Interviewer: What surface of the target does the binder cover?

Designer: A patch of helices and loops on aminodeoxychorismate lyase from the Microgenomates group, with aromatic side chains among polar ones. Every structure and binding effect here is a computational prediction, with no experimental measurement behind it.

Interviewer: The target sequence is: MELELAAKKAGLTQVEIITLASIIERESKGGKDSPIIAGILLKRWREGWPLQADATVQYALANQRNSMGKDWQEVDWWPTKLTKDDLKINSPYNTYQYKGLPPGPICNPGLASIEAIIYPQETDYWFYLSNSQGKIHYAKTAEEHSENIEKYLK

The starting binder, a nanobody, is: QVQLVETGGGLVQAGGSLRLSCAASGNTLFFPYMGWFRQAPGKQRELVAAIAYYGITNYADSVKGRFTISRDNTKGSVYLQMNSLKPEDTAVYYCAAGQFLSNGRIKVYWGRGTQVTVSS

Co-folded model of the target and the binder:
């Protein structure tokens, strides 16, 4: 897919597409969920909501830890659980602390994630979460989202 | 499928300056962080400087105030300006780039290195 043509069609810059797609890549298992999550993220961004994407905080923590270390190692240290204090990390990538897109991508997104940003599914959902098995549960309101957290995240 | 190529090494007198350049090529130019490592004969490779995609930097204590790292994200390039060079800066300097894979692992790409020799 030619990214320049896709960006023009979507009304987005190439950097914006790659940045958003990189978040989708980390937040979704793929399949039907990627376009729905893309719809939620685009709606939040355009409506002035913080994205509040856990993957951006995970990236900030991982990047800070690795760039601050004296030896870079190929390890599986992308943090899988975030604490309340982790969400306060001082990084322009922290979408809990800053509105808008992070300064750039958090990984190299695949084609499916790029396509999800270009062809998002319109949705009434504003929230999502992933359970331990990778199933996504959506919500239209903060109250529904809180119910999903209680039901599906222990 | 990602290659890193260093240039700018050479022989320099103590107190002098060099500027190292590293160009990435391959299927991606988006790296969360890039950096420079060095290895002197008989020593372990050590981090010299690192720079995140958004510009935050980290330096080894031994080079703070003398070396400056920068990057050009559109070219996938990283640079090291080395000033006030000392004989103990003599080493092979390696460019490195880190990538977060979609599976949550970190992949590190390494250049072949460029020799820097600082004579007294």
């Amino acid at each position: 897919m030619e990214l320049e043509l896709a960006a023009k069609k979507a009304g987005l810059t190439q950097v914006e597409i790659i940045t958003l797609a990189s978040i989708i890549e980390r937040e979704s298992k793929g399949g039907k969920d990627s376009p729905i999550i893309a719809g939620i993220l685009l709606k939040r961004w355009r409506e002035g909501w913080p994205l509040q994407a856990d993957a951006t905080v995970q990236y900030a923590l991982a990047n800070q830890r690795n760039s601050m270390g004296k030896d870079w190692q190929e390890v599986d240290w992308w943090p899988t659980k975030l604490t309340k204090d982790d969400l306060k990390i001082n990084s322009p990538y922290n979408t809990y602390q800053y509105k808008g897109l992070p300064p750039g991508p958090i990984c190299n997104p695949g084609l499916a994630s790029i396509e999800a940003i270009i062809y998002p599914q319109e949705t009434d959902y504003w929230f999502y979460l992933s359970n331990s098995q990778g199933k996504i549960h959506y919500a239209k309101t903060a109250e529904e989202h809180s119910e999903n957290i209680e039901k599906y995240l222990k | 499928q990602v290659q890193l190529v260093e240039t700018g090494g050479g022989l320099v007198q103590a107190g002098g300056s060099l500027r190292l350049s590293c160009a990435a090529s391959g299927n991606t130019l988006f790296f969360p962080y890039m950096g420079w490592f060095r290895q002197a004969p008989g020593k372990q490779r050590e981090l010299v400087a690192a720079i995140a995609y958004y510009g935050i930097t980290n330096y080894a204590d031994s080079v703070k105030g003398r070396f400056t790292i920068s990057r050009d994200n559109t070219k996938g390039s990283v640079y090291l300006q080395m000033n006030s060079l000392k004989p103990e800066d003599t080493a092979v300097y390696y460019c490195a780039a880190g990538q977060f894979l979609s599976n949550g692992r970190i992949k590190v790409y390494w250049g072949r290195g460029t020799q820097v020799t600082v004579s007294s």

Numbering runs sequentially along each chain, without an antibody scheme. The starting binder has no reliable pose, so no contacts can be assigned. Does glutamine in place of Asn58 in CDR2, with phenylalanine in place of Leu101 in CDR3, reduce its hold?

Designer: No, the predicted hold is about the same. Gln58 hydrogen-bonds to target Asn66 and Phe101 grazes target Trp78, apparently to little benefit. Neither change is kept.

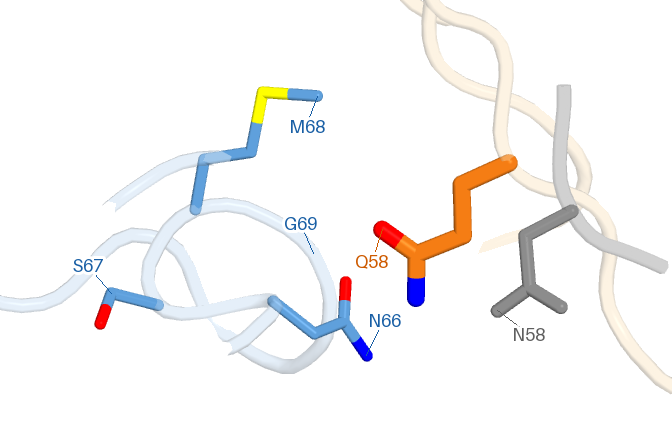
Glutamine in place of Asn58 near target Asn66 and Met68, with the old side chain gray, the new one orange and target residues blue. These views use one predicted model apiece and draw its polar contacts as dashes; a bond that most other predictions lack is treated as absent in the text.

Interviewer: From the same start, is binding diminished by asparagine in place of Pro32 in CDR1 and glutamate in place of Lys107 in CDR3?

Designer: No, predicted binding is greatly enhanced, and this mutant becomes the current lead. Asn32 lies against target Tyr59 and hydrogen-bonds to the target's Ile106 backbone, which proline's side chain cannot do. Glu107 makes no lasting contact, but the changes come together, so neither gets sole credit.

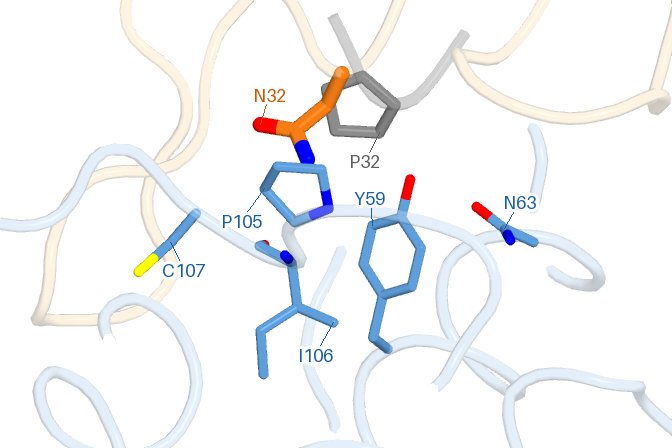
Asparagine in place of Pro32 near target Tyr59 and Ile106.

Interviewer: Binder Ile56, in CDR2, rests on target Asn63. What is the net effect of asparagine in its place?

Designer: Essentially none is predicted, so isoleucine stays. Asn56 only brushes Asn63, suggesting that this contact contributes little.

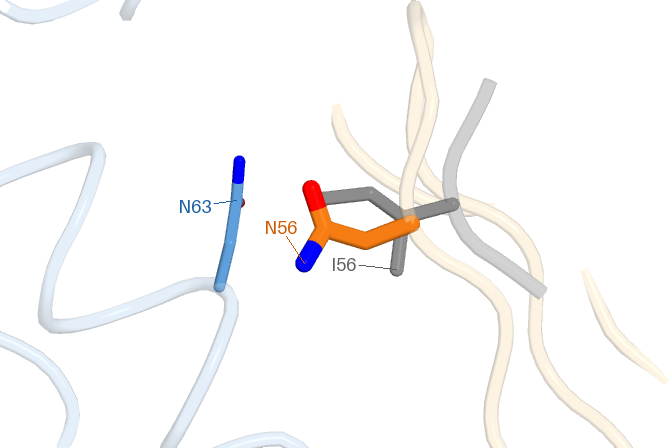
Asparagine in place of Ile56 beside target Asn63.

Interviewer: In CDR1, Phe30 contacts target Pro105 and Cys107, while Tyr33 hydrogen-bonds to target Asn63 and meets Trp72 and Trp77. Where does a mutant with leucine in place of both stand?

Designer: Behind the current lead, by prediction. Leu30 meets target Pro105 and Asn108. Leu33 keeps both tryptophans but cannot bond to Asn63, and binder Asn32 loses its backbone bond. Those missing polar links may explain it.

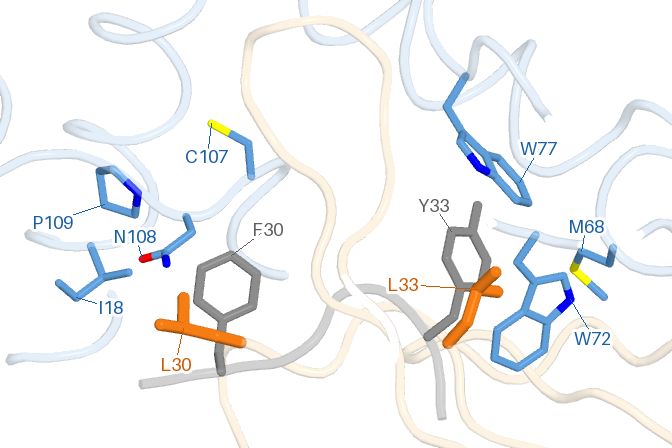
Leucines in place of Phe30 and Tyr33 near target Cys107, Trp72 and Trp77.

Interviewer: Does threonine in place of Phe30 alone, removing that ring from target Pro105 and Cys107, reduce the hold?

Designer: No, the modelled hold becomes firmer, making this the current lead. Thr30 touches target Ile18, Cys107 and Asn108, and binder Leu29 reaches target Gln14, Val15 and Ile18. A smaller residue probably lets the loop settle closer, although Asn32's backbone bond and a salt bridge are lost.

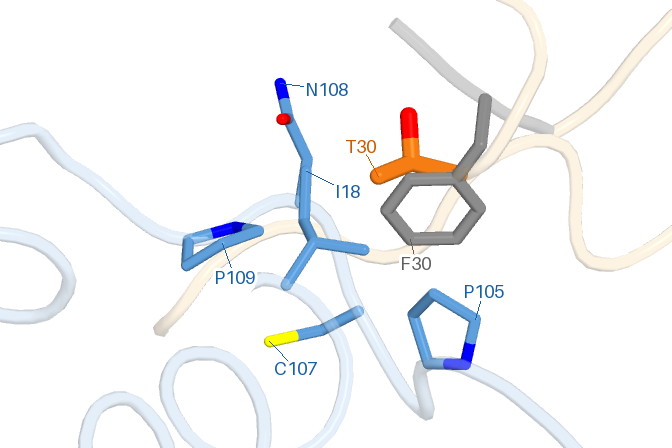
Threonine in place of Phe30 near target Ile18, Cys107 and Asn108.

Interviewer: Phe100, in CDR3, sits among target Tyr59, Trp77, Trp78 and Cys107, with a backbone bond to Asn108. Is binding diminished with tyrosine in its place?

Designer: Yes, predicted binding falls sharply. Tyr100 keeps the backbone bond, Tyr59 and Cys107, but loses both tryptophans. This largely nonpolar pocket seems to accommodate the added hydroxyl poorly.

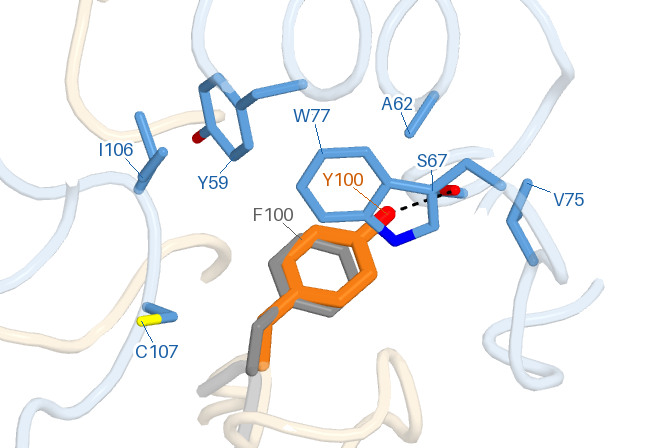
Tyrosine in place of Phe100 near target Tyr59, Trp77 and Cys107.

Interviewer: What is the net effect of methionine in place of Phe100 in that pocket, plus leucine in place of Tyr33, which touches target Asn63, Met68, Trp72 and Trp77?

Designer: A predicted net loss. Met100 keeps the tryptophans but misses Tyr59, and Leu33 gives up Asn63. Both stay hydrophobic, but either may fit less well than a flat ring.

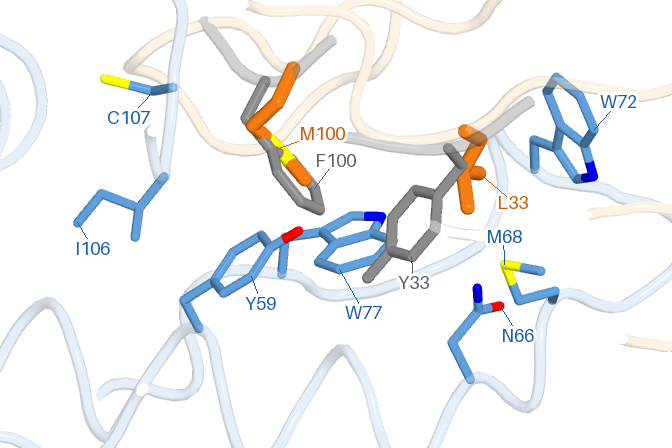
Methionine in place of Phe100 and leucine in place of Tyr33 near target Tyr59, Trp72 and Trp77.

Interviewer: Binder Gly104, also in CDR3, skims target Arg26, Trp77 and Trp78. Where does threonine in its place, with histidine in place of the pocket's Phe100, stand?

Designer: Far behind in the predictions, without a reliable pose. Histidine is more polar than phenylalanine, and threonine adds bulk and restricts the backbone. Either could be responsible.

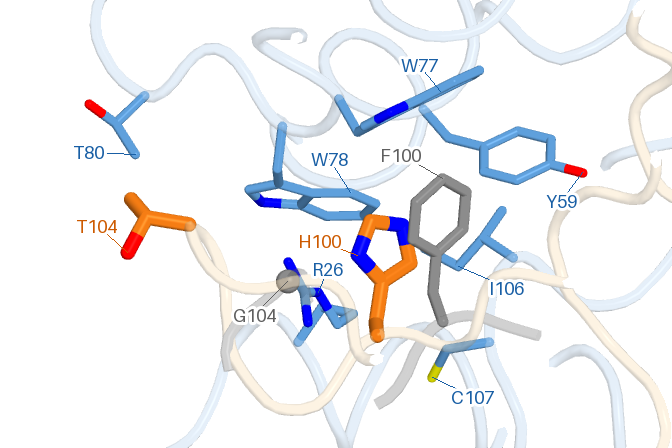
Histidine in place of Phe100 and threonine in place of Gly104 near target Arg26, Tyr59 and Trp77.

Interviewer: At those same sites, do valine in place of Phe100 and isoleucine in place of Gly104 reduce the hold?

Designer: Yes, the predicted hold is much reduced, again with no dependable pose. Valine may underfill the pocket, or isoleucine may crowd the loop.

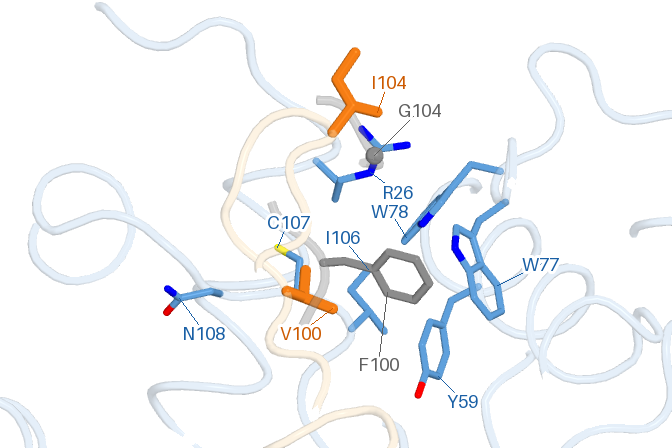
Valine in place of Phe100 and isoleucine in place of Gly104, laid onto the current lead's pose near target Tyr59, Trp77 and Trp78.

Interviewer: Thr30 touches target Ile18, Cys107 and Asn108, and Tyr33 still bonds to target Asn63. Is binding diminished with tyrosine in place of Thr30 and asparagine in place of Tyr33?

Designer: Yes, greatly, the models say. Tyr30 adds target Pro105 and Pro109, and Asn33 bonds to target Asn63 and Ser67. But position 33 loses Met68 and Trp77, and binder Leu29 leaves Val15 and Ile18. The new bond apparently cannot offset the lost packing.

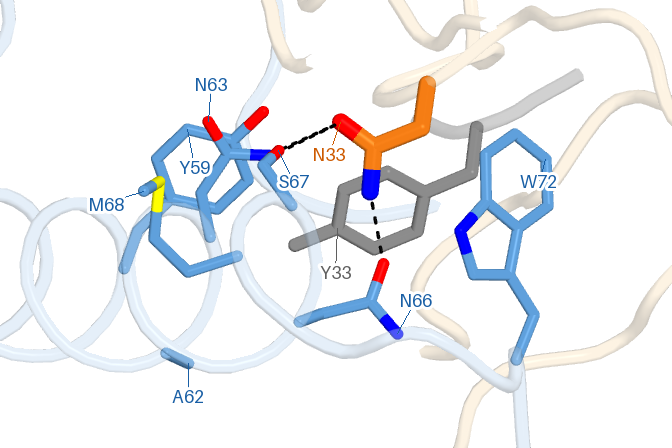
Asparagine in place of Tyr33 near target Asn63, Ser67 and Trp72.

Interviewer: The binder's Ile106, in CDR3, lies against target Trp72 and Trp77. What is the net effect of proline in its place?

Designer: A large computed loss. Pro106 meets target Trp72 and Gln73 but leaves Trp77. Proline also restricts the backbone and lacks an amide hydrogen, which may disturb the loop's fit.

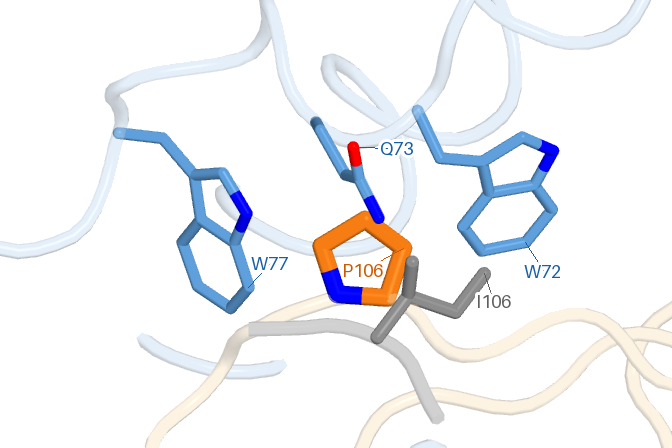
Proline in place of binder Ile106 near target Trp72, Gln73 and Trp77.

Interviewer: Where does isoleucine in place of Tyr33 stand, given tyrosine's contacts with target Asn63, Met68, Trp72 and Trp77?

Designer: Far behind, by prediction. Ile33 retains only the tryptophans, and binder Leu29 and Thr30 slip off target Ile18. Hydrophobicity alone seems insufficient without tyrosine's reach and hydroxyl.

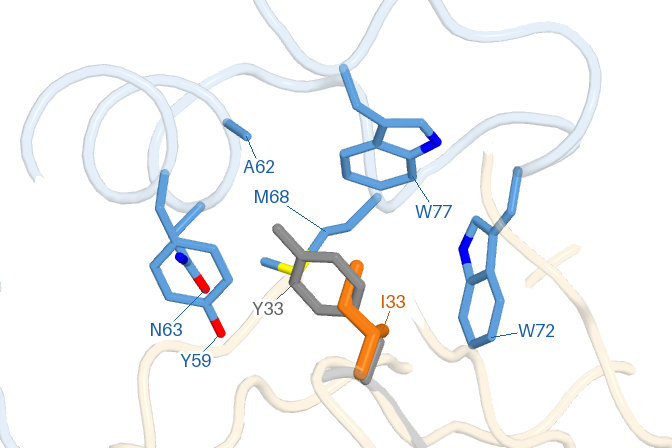
Isoleucine in place of Tyr33 near target Asn63, Trp72 and Trp77.

Interviewer: Tyr54, in CDR2, contacts target Pro92, Tyr93 and Pro103, while Gly98, in CDR3, grazes target Trp72. Do serine in place of Tyr54 and asparagine in place of Gly98 reduce the hold?

Designer: No, the predicted hold becomes firmer, and this is now the current lead. Ser54 hardly touches Tyr93, while Asn98 settles against Trp72. Binder Asn32 gains a bond to target Asn63, and Tyr33 one to the target's Met68 backbone, though contacts with Val15 and Ile18 go. The binder may be seated better overall, but the two changes cannot be separated.

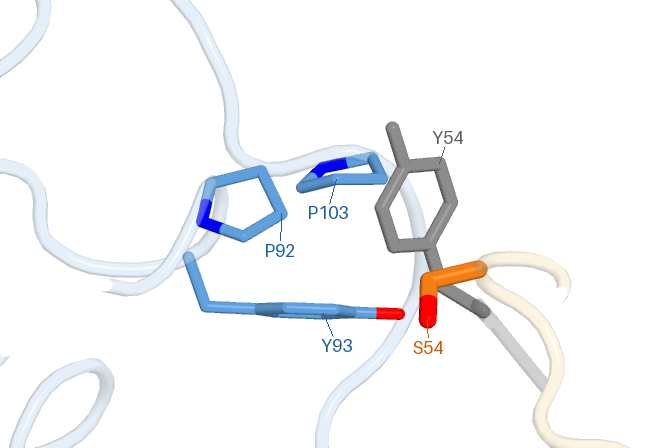
Serine in place of Tyr54 near target Pro92, Tyr93 and Pro103.

Interviewer: In CDR3, Glu107 brushes target Glu74, and Val108 touches target Trp72 and Glu74, bonding to the latter through its backbone. Is binding diminished with phenylalanine in place of Glu107 and proline in place of Val108?

Designer: Yes, severely in the prediction, and no reliable pose emerges. Proline cannot donate a backbone hydrogen bond, a plausible cause, though phenylalanine may contribute.

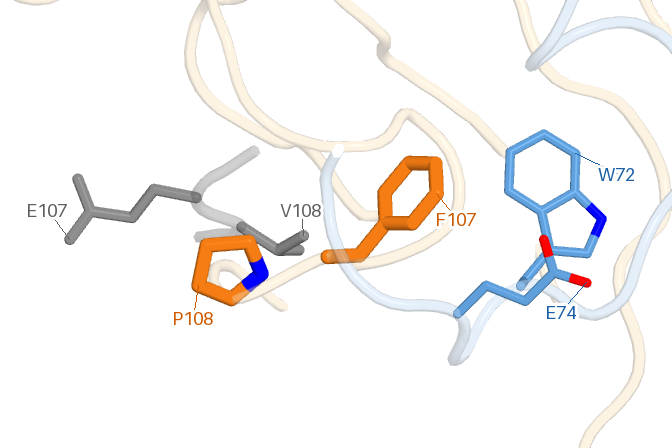
Phenylalanine in place of Glu107 and proline in place of Val108 near target Trp72 and Glu74.

Interviewer: Binder Asn32 now hydrogen-bonds to target Tyr59 and Asn63. What is the net effect of valine in its place?

Designer: A large predicted loss. Val32 still rests on Tyr59 but makes neither bond, suggesting that this site needs a polar side chain.

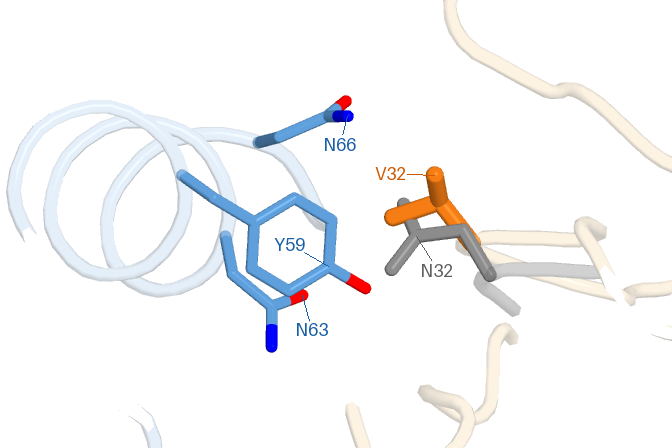
Valine in place of Asn32 near target Tyr59 and Asn63.

Interviewer: Ser54 just reaches target Tyr93, and Leu101 just reaches target Cys107. Where does arginine in place of Ser54, with phenylalanine in place of Leu101, stand?

Designer: Far behind, as modelled. Arg54 meets target Pro92 and Tyr93, while Phe101 touches target Asn108 and makes a backbone bond to Trp78. Yet the bonds from Asn32 to target Asn63 and Tyr33 to target Met68 disappear. Extra bulk at either site may displace CDR1.

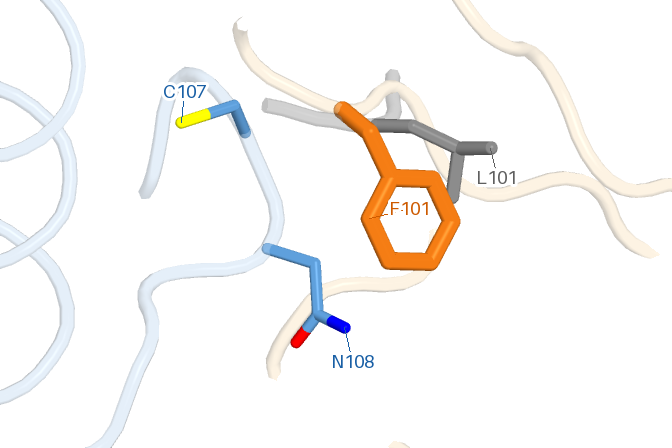
Phenylalanine in place of Leu101 near target Cys107 and Asn108.

Interviewer: Tyr33 now lies against target Met68, Gly69 and Trp72, bonding to the Met68 backbone. Does arginine in its place reduce the hold?

Designer: Yes, the predicted hold is much weaker. Arg33 bonds to target Asn63 and touches Ser67 and Trp72, but leaves Met68 and Gly69. Binder Leu47 and Asn58 also lose target Lys70. Tyrosine probably helps anchor that target loop.

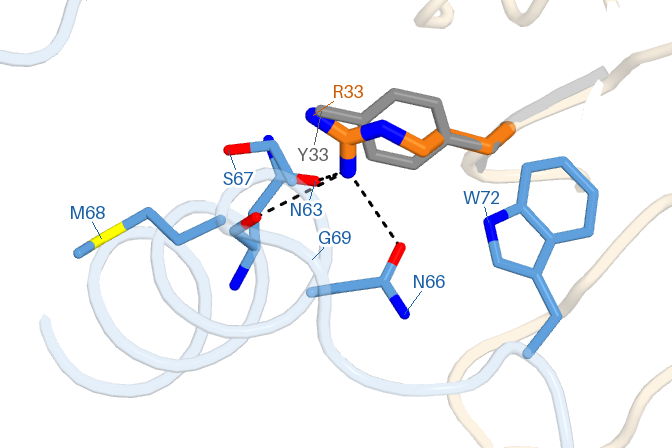
Arginine in place of Tyr33 near target Asn63, Met68 and Trp72.

Interviewer: Which design is best overall?

Designer: The one carrying Thr30, Asn32, Ser54, Asn98 and Glu107. It has a confidently modelled interface and is predicted to bind far better than the start.

Its sequence is: QVQLVETGGGLVQAGGSLRLSCAASGNTLTFNYMGWFRQAPGKQRELVAAIAYSGITNYADSVKGRFTISRDNTKGSVYLQMNSLKPEDTAVYYCAANQFLSNGRIEVYWGRGTQVTVSS

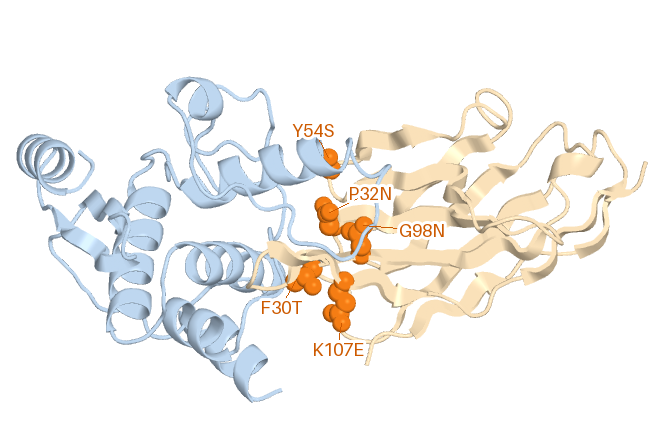
The final complex, with the target pale blue, the binder pale orange and side chains differing from the start as orange spheres.

Interviewer: What does this target want from a binder?

Designer: The predictions favor phenylalanine at binder position 100, among target Tyr59, Trp77, Trp78 and Cys107, and tyrosine at 33, against target Met68 and Trp72. They favor asparagine at 32, bonding to target Tyr59 and Asn63, and a small residue such as threonine at 30. Serine at 54 and asparagine at 98 are favored as a pair. Binder Gly104, Ile106 and Val108 make backbone bonds along the target's Glu74 to Trp77 stretch, so the models argue against proline at 106 and, less certainly, against proline at 108 or bulk at 104. They also discourage a polar group on the ring at 100, valine at 32, and trading Tyr33 for an aliphatic or charged side chain.